Side-chain changes in a nanobody modelled against a Microbacterium HNH protein

The starting design is a nanobody (VHH) that uses all three CDRs and part of its framework to cover a mostly loop-built surface of the target, an HNH endonuclease signature motif containing protein from Microbacterium. The target sequence may represent a single domain. All structures and outcomes here are computed, so mutants are judged on predicted interfaces and not on measured affinities.

Target sequence: MLSPRNRGDSSATRRASMSSAIPAKVRRAVAERSGGQCERCFSAGPLELHHRKFRSRGGKHTVENLVALCGWGNHTGCHGKAHTDGDGGWSVHSWDNPRHIPVRDDAGRLWWLLPNATRQEVTEPPF

Starting design: DVQLVESGGGLVQPGGSLRLSCAASESIFSNSYVAWYRQGPGEQRELVAVIVTRDVTTYADSVKGRFTISRDNAKNMVYLLMSNLRPEDTAVYYCNRVGSDPWGQGTQVTVSS

Co-folded model of the target and the binder:
Amino acid sequence: MLSPRNRGDSSATRRASMSSAIPAKVRRAVAERSGGQCERCFSAGPLELHHRKFRSRGGKHTVENLVALCGWGNHTGCHGKAHTDGDGGWSVHSWDNPRHIPVRDDAGRLWWLLPNATRQEVTEPPF
Amino acid sequence: DVQLVESGGGLVQPGGSLRLSCAASESIFSNSYVAWYRQGPGEQRELVAVIVTRDVTTYADSVKGRFTISRDNAKNMVYLLMSNLRPEDTAVYYCNRVGSDPWGQGTQVTVSS
Repeated sequence: MLSPRNRGDSSATRRASMSSAIPAKVRRAVAERSGGQCERCFSAGPLELHHRKFRSRGGKHTVENLVALCGWGNHTGCHGKAHTDGDGGWSVHSWDNPRHIPVRDDAGRLWWLLPNATRQEVTEPPF
Repeated sequence: DVQLVESGGGLVQPGGSLRLSCAASESIFSNSYVAWYRQGPGEQRELVAVIVTRDVTTYADSVKGRFTISRDNAKNMVYLLMSNLRPEDTAVYYCNRVGSDPWGQGTQVTVSS
């Protein structure tokens, strides 16, 4: 976790800071969108923020790119799954645009992740 | 991983049309996102179009209104219909499942008078 405000998991395995941590406003917005649950499997356990476009691939700290997932580090839970198999929009390449790639939750629902920090179930394109 | 093979490229005049095909070596997984990408000379690869379901598609701004992505699940095919082609559309075109690392060889599209 990169946020100084996360509870329960916020201090255990902080990675060395790159040029920036995820802004607190963005962290709060993603947490509110998720409702305290993993956005893929709905687990109410500790969550970490995952960049769908990885930071190493140019991914930005935006609400369309960030998702709250269970597990820790890049190794366990839905967070680990996103790093090993990004099917369903949970990981994308450097040339992908997260606004154009919805996520698929474990109930089979598809969601656009919108710049206003909401999610919209896919019934029509948001653009 | 499912291997996807691109075809249908060629030389076409500006304003012309082409239909690219993307064939899977195995059945495309249910609900797999499939996309077309392109890489022009000296350019980085860029997303062109995504098909999420038969009815849900997205497009890069540069191709909206000119390109159409579609899927035929019975034939295990994804298509890109390209209309009103411009010289800027010249590129190698690739199809892939979003997030998949293996890439095919692509199909060359050249728009030139």

Numbering is sequential along each chain. Binder Tyr33 in CDR1 lies across target Gly88, Gly89, Ile101, Pro102 and Leu110. CDR2 extends from target His100 to Val122, CDR3 hydrogen-bonds to target His93, and framework Tyr37, Arg45 and Trp103 gather around target Trp95. Each mutant is made from and compared with the reference, the best design so far, which is initially the starting design.

With Tyr33Phe/Val50Leu, the modelled interface improves, and the mutant becomes the reference. Phe33 keeps the tyrosine's packing but loses its hydrogen bonds to the backbone of target Pro102 and Arg104, suggesting that the ring matters more than the hydroxyl on this largely nonpolar patch. In CDR2, Val50 rested against target Ile101, whereas Leu50 only grazes that region. Neither change can be credited separately.

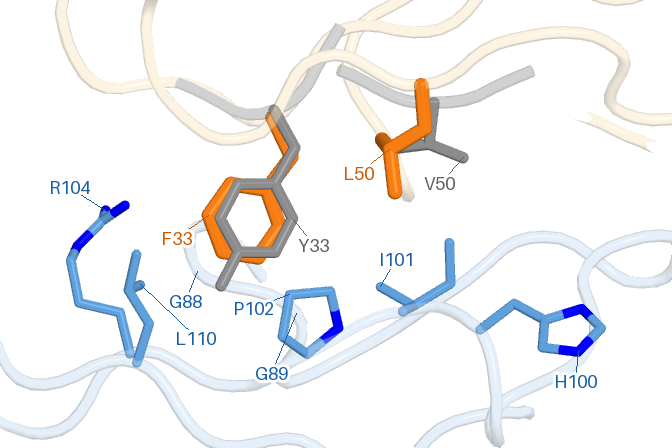
Tyr33Phe/Val50Leu beside target Gly88, Ile101, Pro102 and Leu110, with old side chains in gray, new ones in orange and target residues in blue. The close-ups each come from a single predicted structure, whose polar contacts are dashed; the text follows the consensus of the predictions, so the two can differ.

Asn31Tyr/Phe33Gln, both in CDR1, is a far poorer predicted binder. The model cannot place it reliably, so its contacts are unknown. The reference has a backbone hydrogen bond from Asn31 to target Arg104, and a flat ring at binder position 33 that flexible, polar glutamine probably replaces badly.

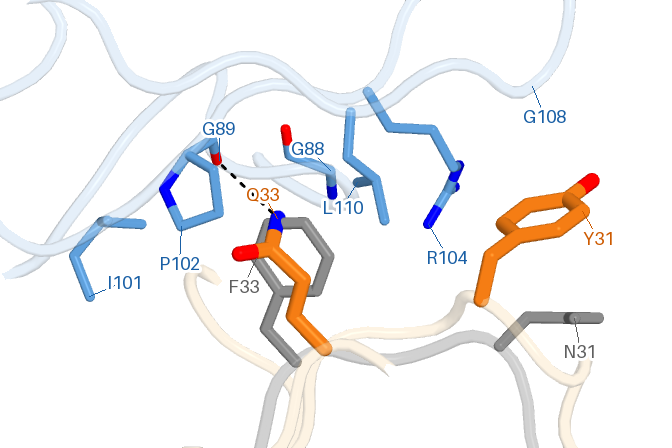
Asn31Tyr/Phe33Gln near target Ile101, Pro102, Arg104 and Leu110.

Thr53Pro/Val56Ile in CDR2 is predicted to improve binding and is carried forward. Pro53, like the threonine, only brushes target Leu110, and Ile56 keeps the valine's contact with target Val122. Binder Phe33 gains packing on target Arg104 and a backbone hydrogen bond to target Asp87, while binder Val52 loosens from target Pro102. Proline may stiffen the loop, but the local contacts do not explain the gain.

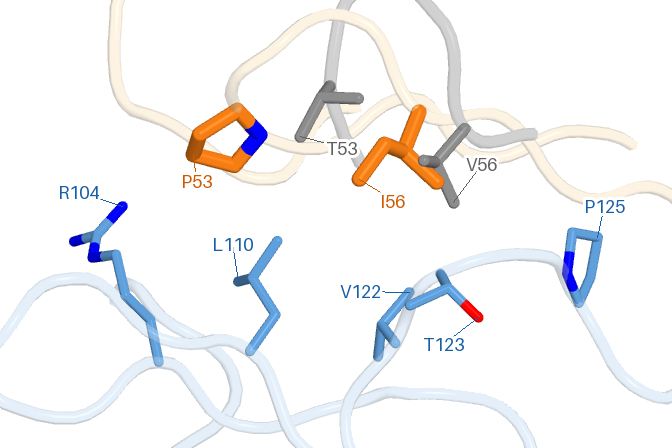
Thr53Pro/Val56Ile with target Arg104, Leu110 and Val122.

Arg97Tyr/Gly99Tyr in CDR3 makes the modelled interface deteriorate sharply. Arg97 formed a salt bridge with target Asp85, which neutral tyrosine cannot maintain. Tyr99 reaches target Gly86 and Asp87 but gives up the glycine's backbone hydrogen bond to target His93. The new packing apparently does not repay these polar losses.

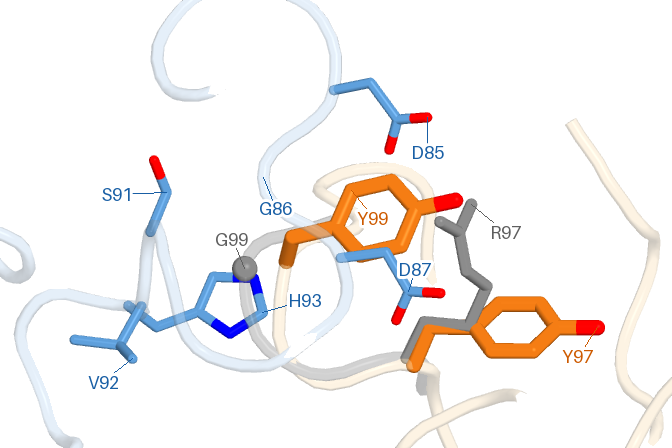
Arg97Tyr/Gly99Tyr near target Asp85, Gly86, Asp87 and His93.

Gly99Met alone is predicted to impair binding severely. The methionine lies against target Arg57, Ser91, Val92 and His93, but the backbone hydrogen bonds from binder residues 99 and 100 to target His93 disappear, as does the one from Phe33 to target Asp87. In this reference, the added side chain seems to disturb how CDR3 sits.

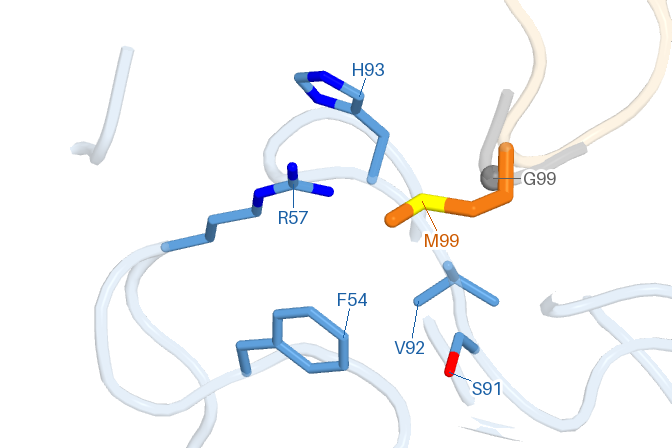
Gly99Met beside target Arg57, Ser91, Val92 and His93.

Ile56Trp/Ser100Asp gives a poorer predicted binder. Trp56 extends beyond target Val122 to Trp112 and Pro126 and hydrogen-bonds to the Glu124 backbone. In CDR3, Asp100 retains the backbone bond to target His93, but binder Val98 loses its packing on target Ile101. The bulky ring or the new charge could be responsible, and wider contact evidently does not guarantee a gain.

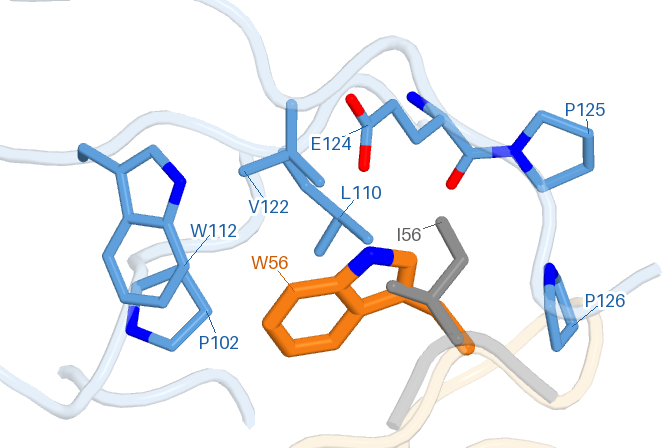
Ile56Trp with target Trp112, Val122, Glu124 and Pro126.

For Val52Tyr/Thr57Trp in CDR2, the modelled interface deteriorates greatly. Tyr52 presses on target Pro102 and Leu110, and Trp57 on target Pro125, where the smaller residues made only glancing contact. The added packing does not account for the decline, although two large rings may be hard to accommodate in this loop.

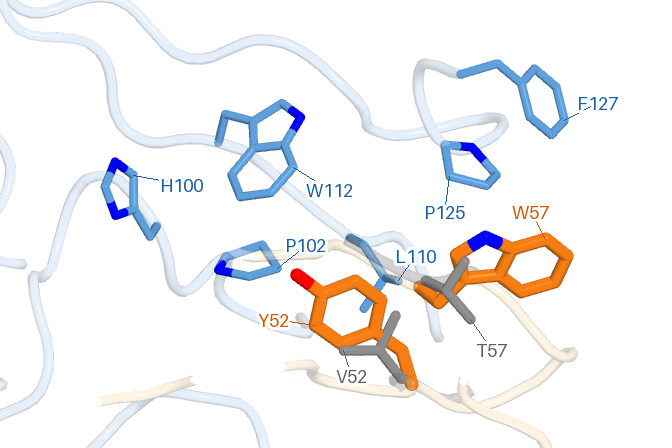
Val52Tyr/Thr57Trp against target Pro102, Leu110 and Pro125.

Asn96Arg/Val98Leu in CDR3 is a much poorer predicted binder. Asn96 had no lasting target contact, whereas Arg96 packs against and hydrogen-bonds to target His93. However, binder Gly99 loses its backbone bond to that histidine, and Leu98 keeps only target Ile101 where valine also met Val92. The longer side chains may displace the loop.

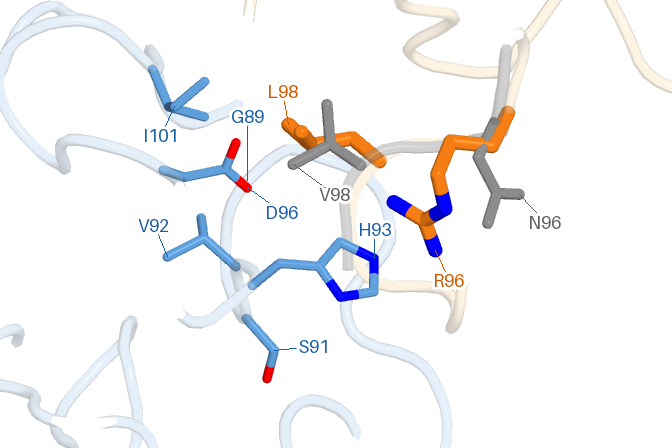
Asn96Arg/Val98Leu near target Val92, His93 and Ile101.

Arg54Gly/Ser100Ala is predicted to impair binding. Gly54 in CDR2 loses the arginine's faint contact with target Gly108 and Leu110, while Ala100 preserves the backbone bond to target His93. These small differences explain little, though glycine could make CDR2 more flexible.

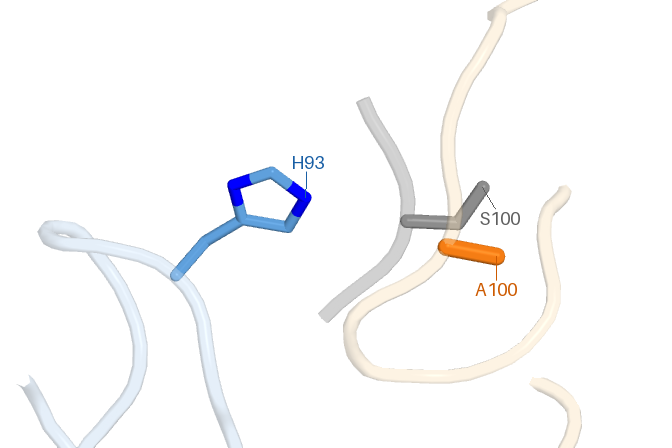
Ser100Ala beside target His93.

With Phe33Ile/Ile56Leu, the modelled interface deteriorates. Ile33 still meets target Gly88, Pro102 and Leu110 but no longer covers Gly89, Ile101 or Arg104, and the backbone bond to target Asp87 is lost. Leu56 keeps target Val122 and adds Thr123. The shrunken CDR1 contact is the likelier cause, implying that hydrophobicity without the ring's breadth is insufficient.

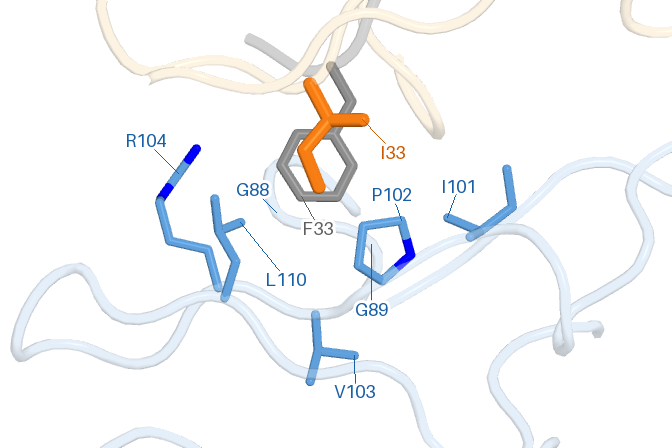
Phe33Ile with target Gly88, Gly89, Ile101, Pro102 and Leu110.

Leu50Ser/Thr58Phe in CDR2 is predicted to impair binding strongly. Small, polar Ser50 loses even the leucine's light contact around target Ile101. Phe58 lies on target His100, whereas the threonine lay on Trp112 and Pro125. Backbone bonds from binder Phe33 and Gly99 also vanish, suggesting a shift across the interface.

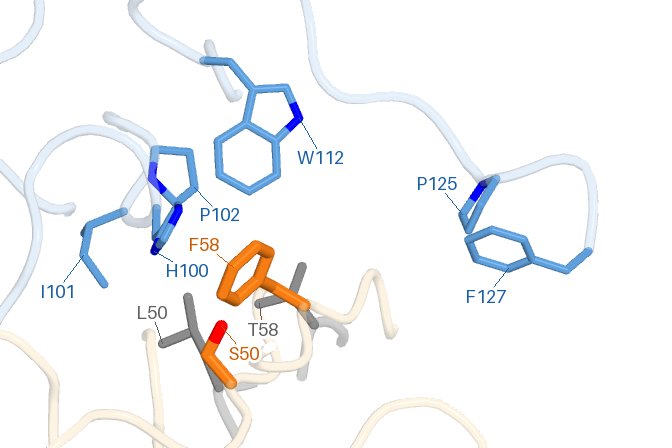
Leu50Ser/Thr58Phe near target His100, Ile101, Trp112 and Pro125.

Leu50Val/Ser100Ala is a better predicted binder and replaces the reference. The restored Val50 packs on target Ile101, and Ala100 keeps the backbone bond to target His93. Framework Leu47 now meets target His100 and forms a backbone-to-backbone hydrogen bond with target Trp95, while binder Val52 regains target Pro102, although Phe33 loses its bond to target Asp87. The shorter valine may let this face settle closer, but its effect is not isolated.

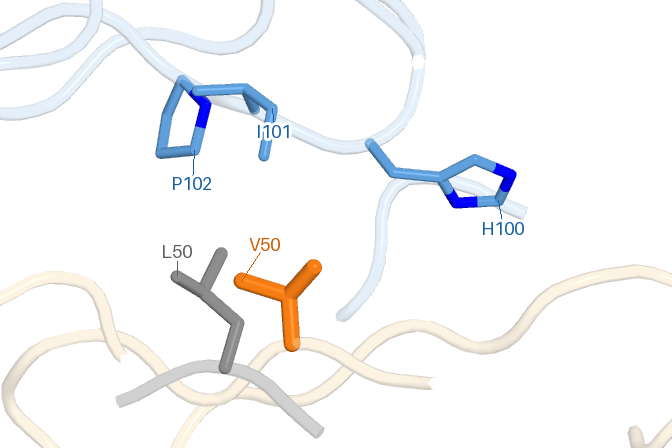
Leu50Val beside target His100, Ile101 and Pro102.

When Gly99Met is made in this reference, the modelled interface improves, and the change is kept. Gly99 here only skims the target, whereas Met99 packs on target Ser91, Val92 and His93 at the cost of binder Ala100's backbone bond. The earlier reference, in which this change fared badly, differs only at binder positions 50 and 100. A plausible reading is that Gly99 has now already lost its bond to target His93, so methionine has less to disrupt.

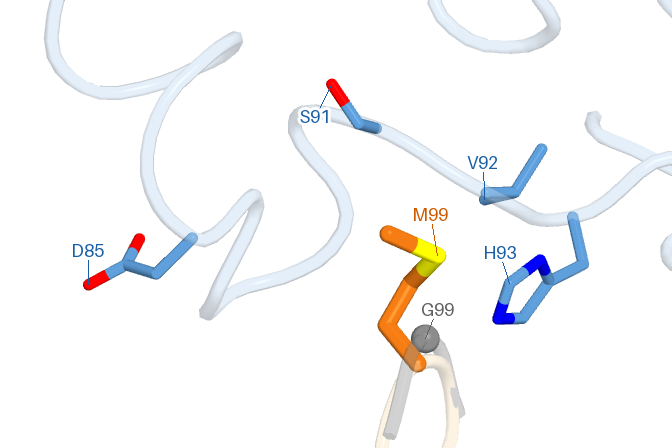
Gly99Met with target Ser91, Val92 and His93.

Thr58Ile/Met99Gly yields a far poorer predicted binder. Thr58 hydrogen-bonded to target His100 and packed on it and Pro126, while Ile58, lacking a hydroxyl, lies on target Pro102 and Trp112. Gly99 gives up the methionine's packing, and binder Leu47 loses its contacts with target Trp95, Asn97 and His100. The return of binder Arg97's salt bridge with target Asp85 apparently cannot compensate.

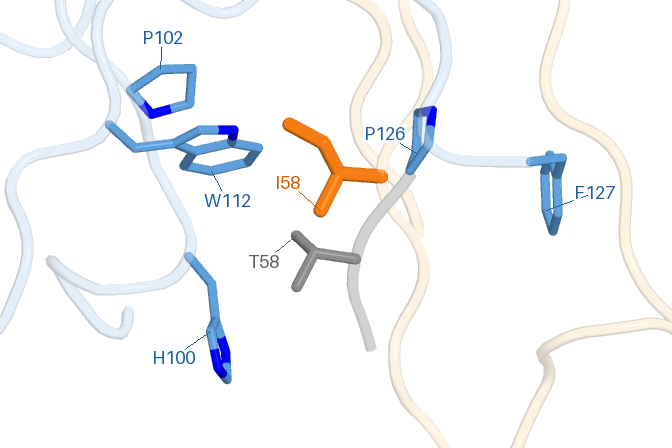
Thr58Ile near target His100, Pro102, Trp112 and Pro126.

Phe33Ser/Val50Ile is predicted to impair binding drastically. No dependable docking arrangement emerges. Serine is probably too small to cover the phenylalanine's patch, and isoleucine may crowd target Ile101 where the valine packed, but the two effects cannot be separated.

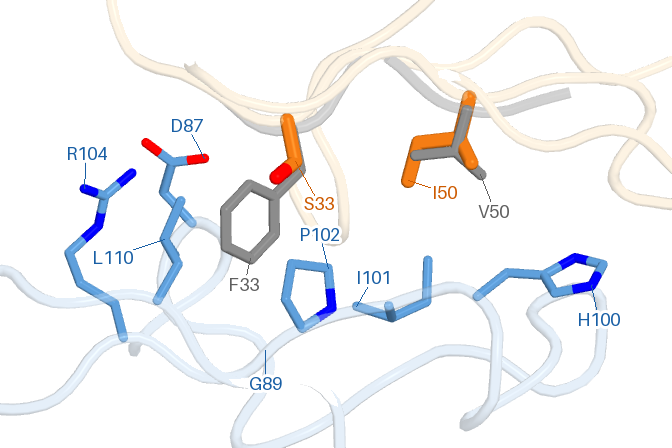
Phe33Ser/Val50Ile near target Gly89, Ile101, Pro102 and Leu110.

Under Phe33Asn/Met99Gly, the modelled interface deteriorates markedly. Asn33 hydrogen-bonds to the backbone of target Pro102, but its packing shrinks to that residue alone. Gly99 makes only slight contact with the target stretch from Ser91 to His93. Both changes remove nonpolar surface, which the new bond seems unable to offset.

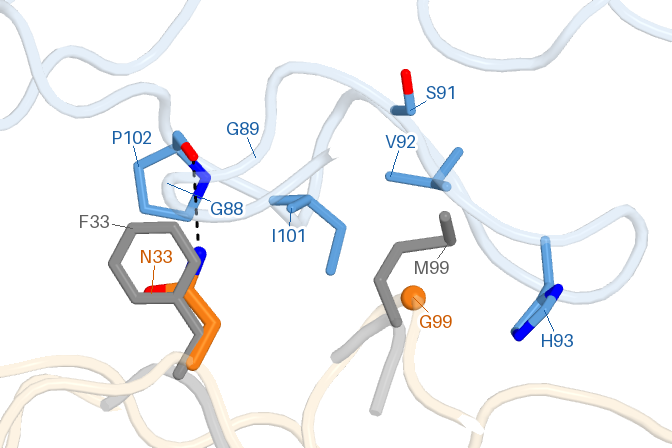
Phe33Asn/Met99Gly with target Ser91, Val92, His93 and Pro102.

Phe33Asn by itself is a much poorer predicted binder. Asn33 again packs only on target Pro102, leaving Gly88, Gly89, Ile101, Arg104 and Leu110 without the ring's cover. Because binder Met99 is retained, this mutant shows that replacing the ring with asparagine suffices for a large predicted loss.

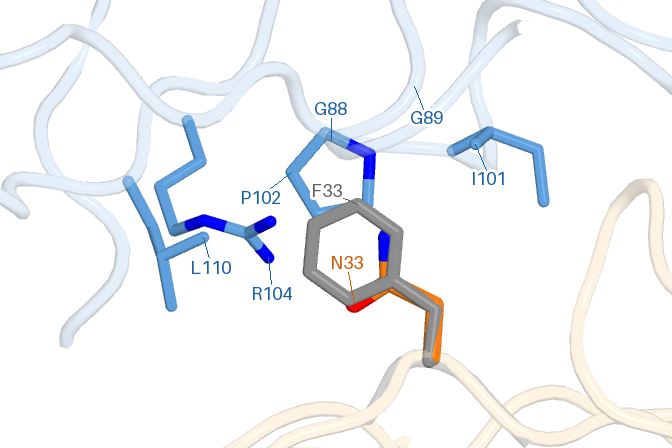
Phe33Asn beside target Gly88, Gly89, Ile101, Pro102 and Leu110.

Pro53Met/Ile56Lys in CDR2 is predicted to impair binding heavily. Its position on the target is too uncertain to assign contacts. In the reference, Pro53 rests on target Leu110 and Ile56 lies along target Val122 to Pro125. Losing the proline's rigidity or placing a charge on that partly nonpolar stretch could each contribute.

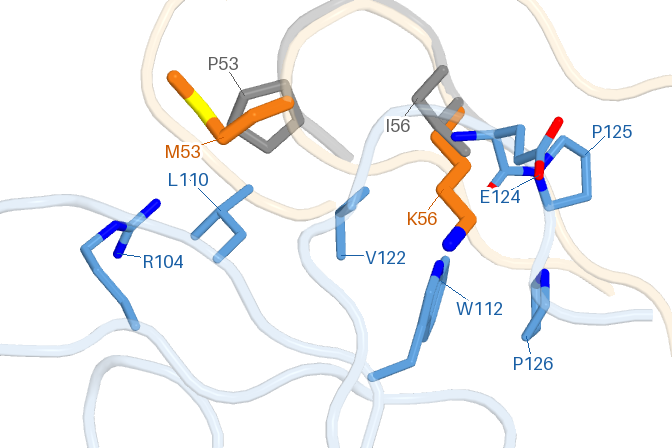
Pro53Met/Ile56Lys laid onto the reference pose, near target Leu110, Val122, Glu124 and Pro125.

The best design overall carries Tyr33Phe/Thr53Pro/Val56Ile/Gly99Met/Ser100Ala, with position 50 back at its original valine. It is a far better predicted binder than the starting design, and its interface is modelled with confidence.

Final design: DVQLVESGGGLVQPGGSLRLSCAASESIFSNSFVAWYRQGPGEQRELVAVIVPRDITTYADSVKGRFTISRDNAKNMVYLLMSNLRPEDTAVYYCNRVMADPWGQGTQVTVSS

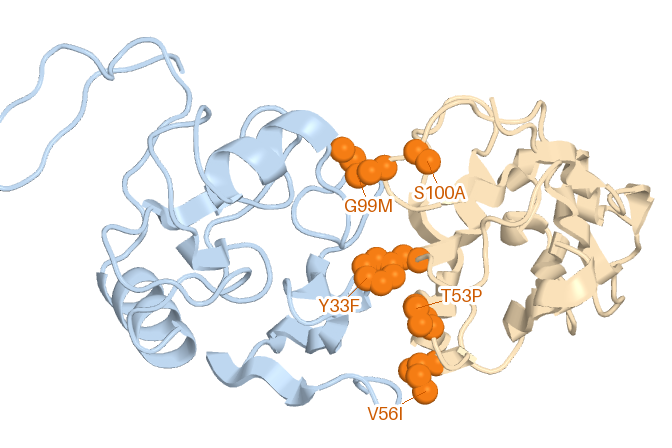
The whole final complex, with the target in pale blue, the binder in pale orange and side chains that differ from the start as orange spheres.

The predictions favor an aromatic ring at binder position 33, spread over target Gly88, Gly89, Ile101, Pro102, Arg104 and Leu110. Around it they favor compact nonpolar residues: Val50 and Val98 on target Ile101, Val52 on target Pro102, Pro53 on target Leu110 and Ile56 along target Val122 to Pro125. Binder Thr58 offers a small hydrogen-bonding side chain to target His100. Methionine at binder position 99 suits target Ser91 to His93, but helps only in the design with Val50 and Ala100. Framework Tyr37, Arg45, Leu47 and Trp103 engage target Trp95 and its neighbors, though none is varied here.

The predictions argue most clearly against a small or polar residue at binder position 33. They also disfavor large aromatics at binder positions 52 and 56 to 58, lysine at 56, and longer side chains at 96 and 98, although that evidence comes from paired changes. Added contacts are a poor guide when they come at the expense of existing packing or backbone hydrogen bonds.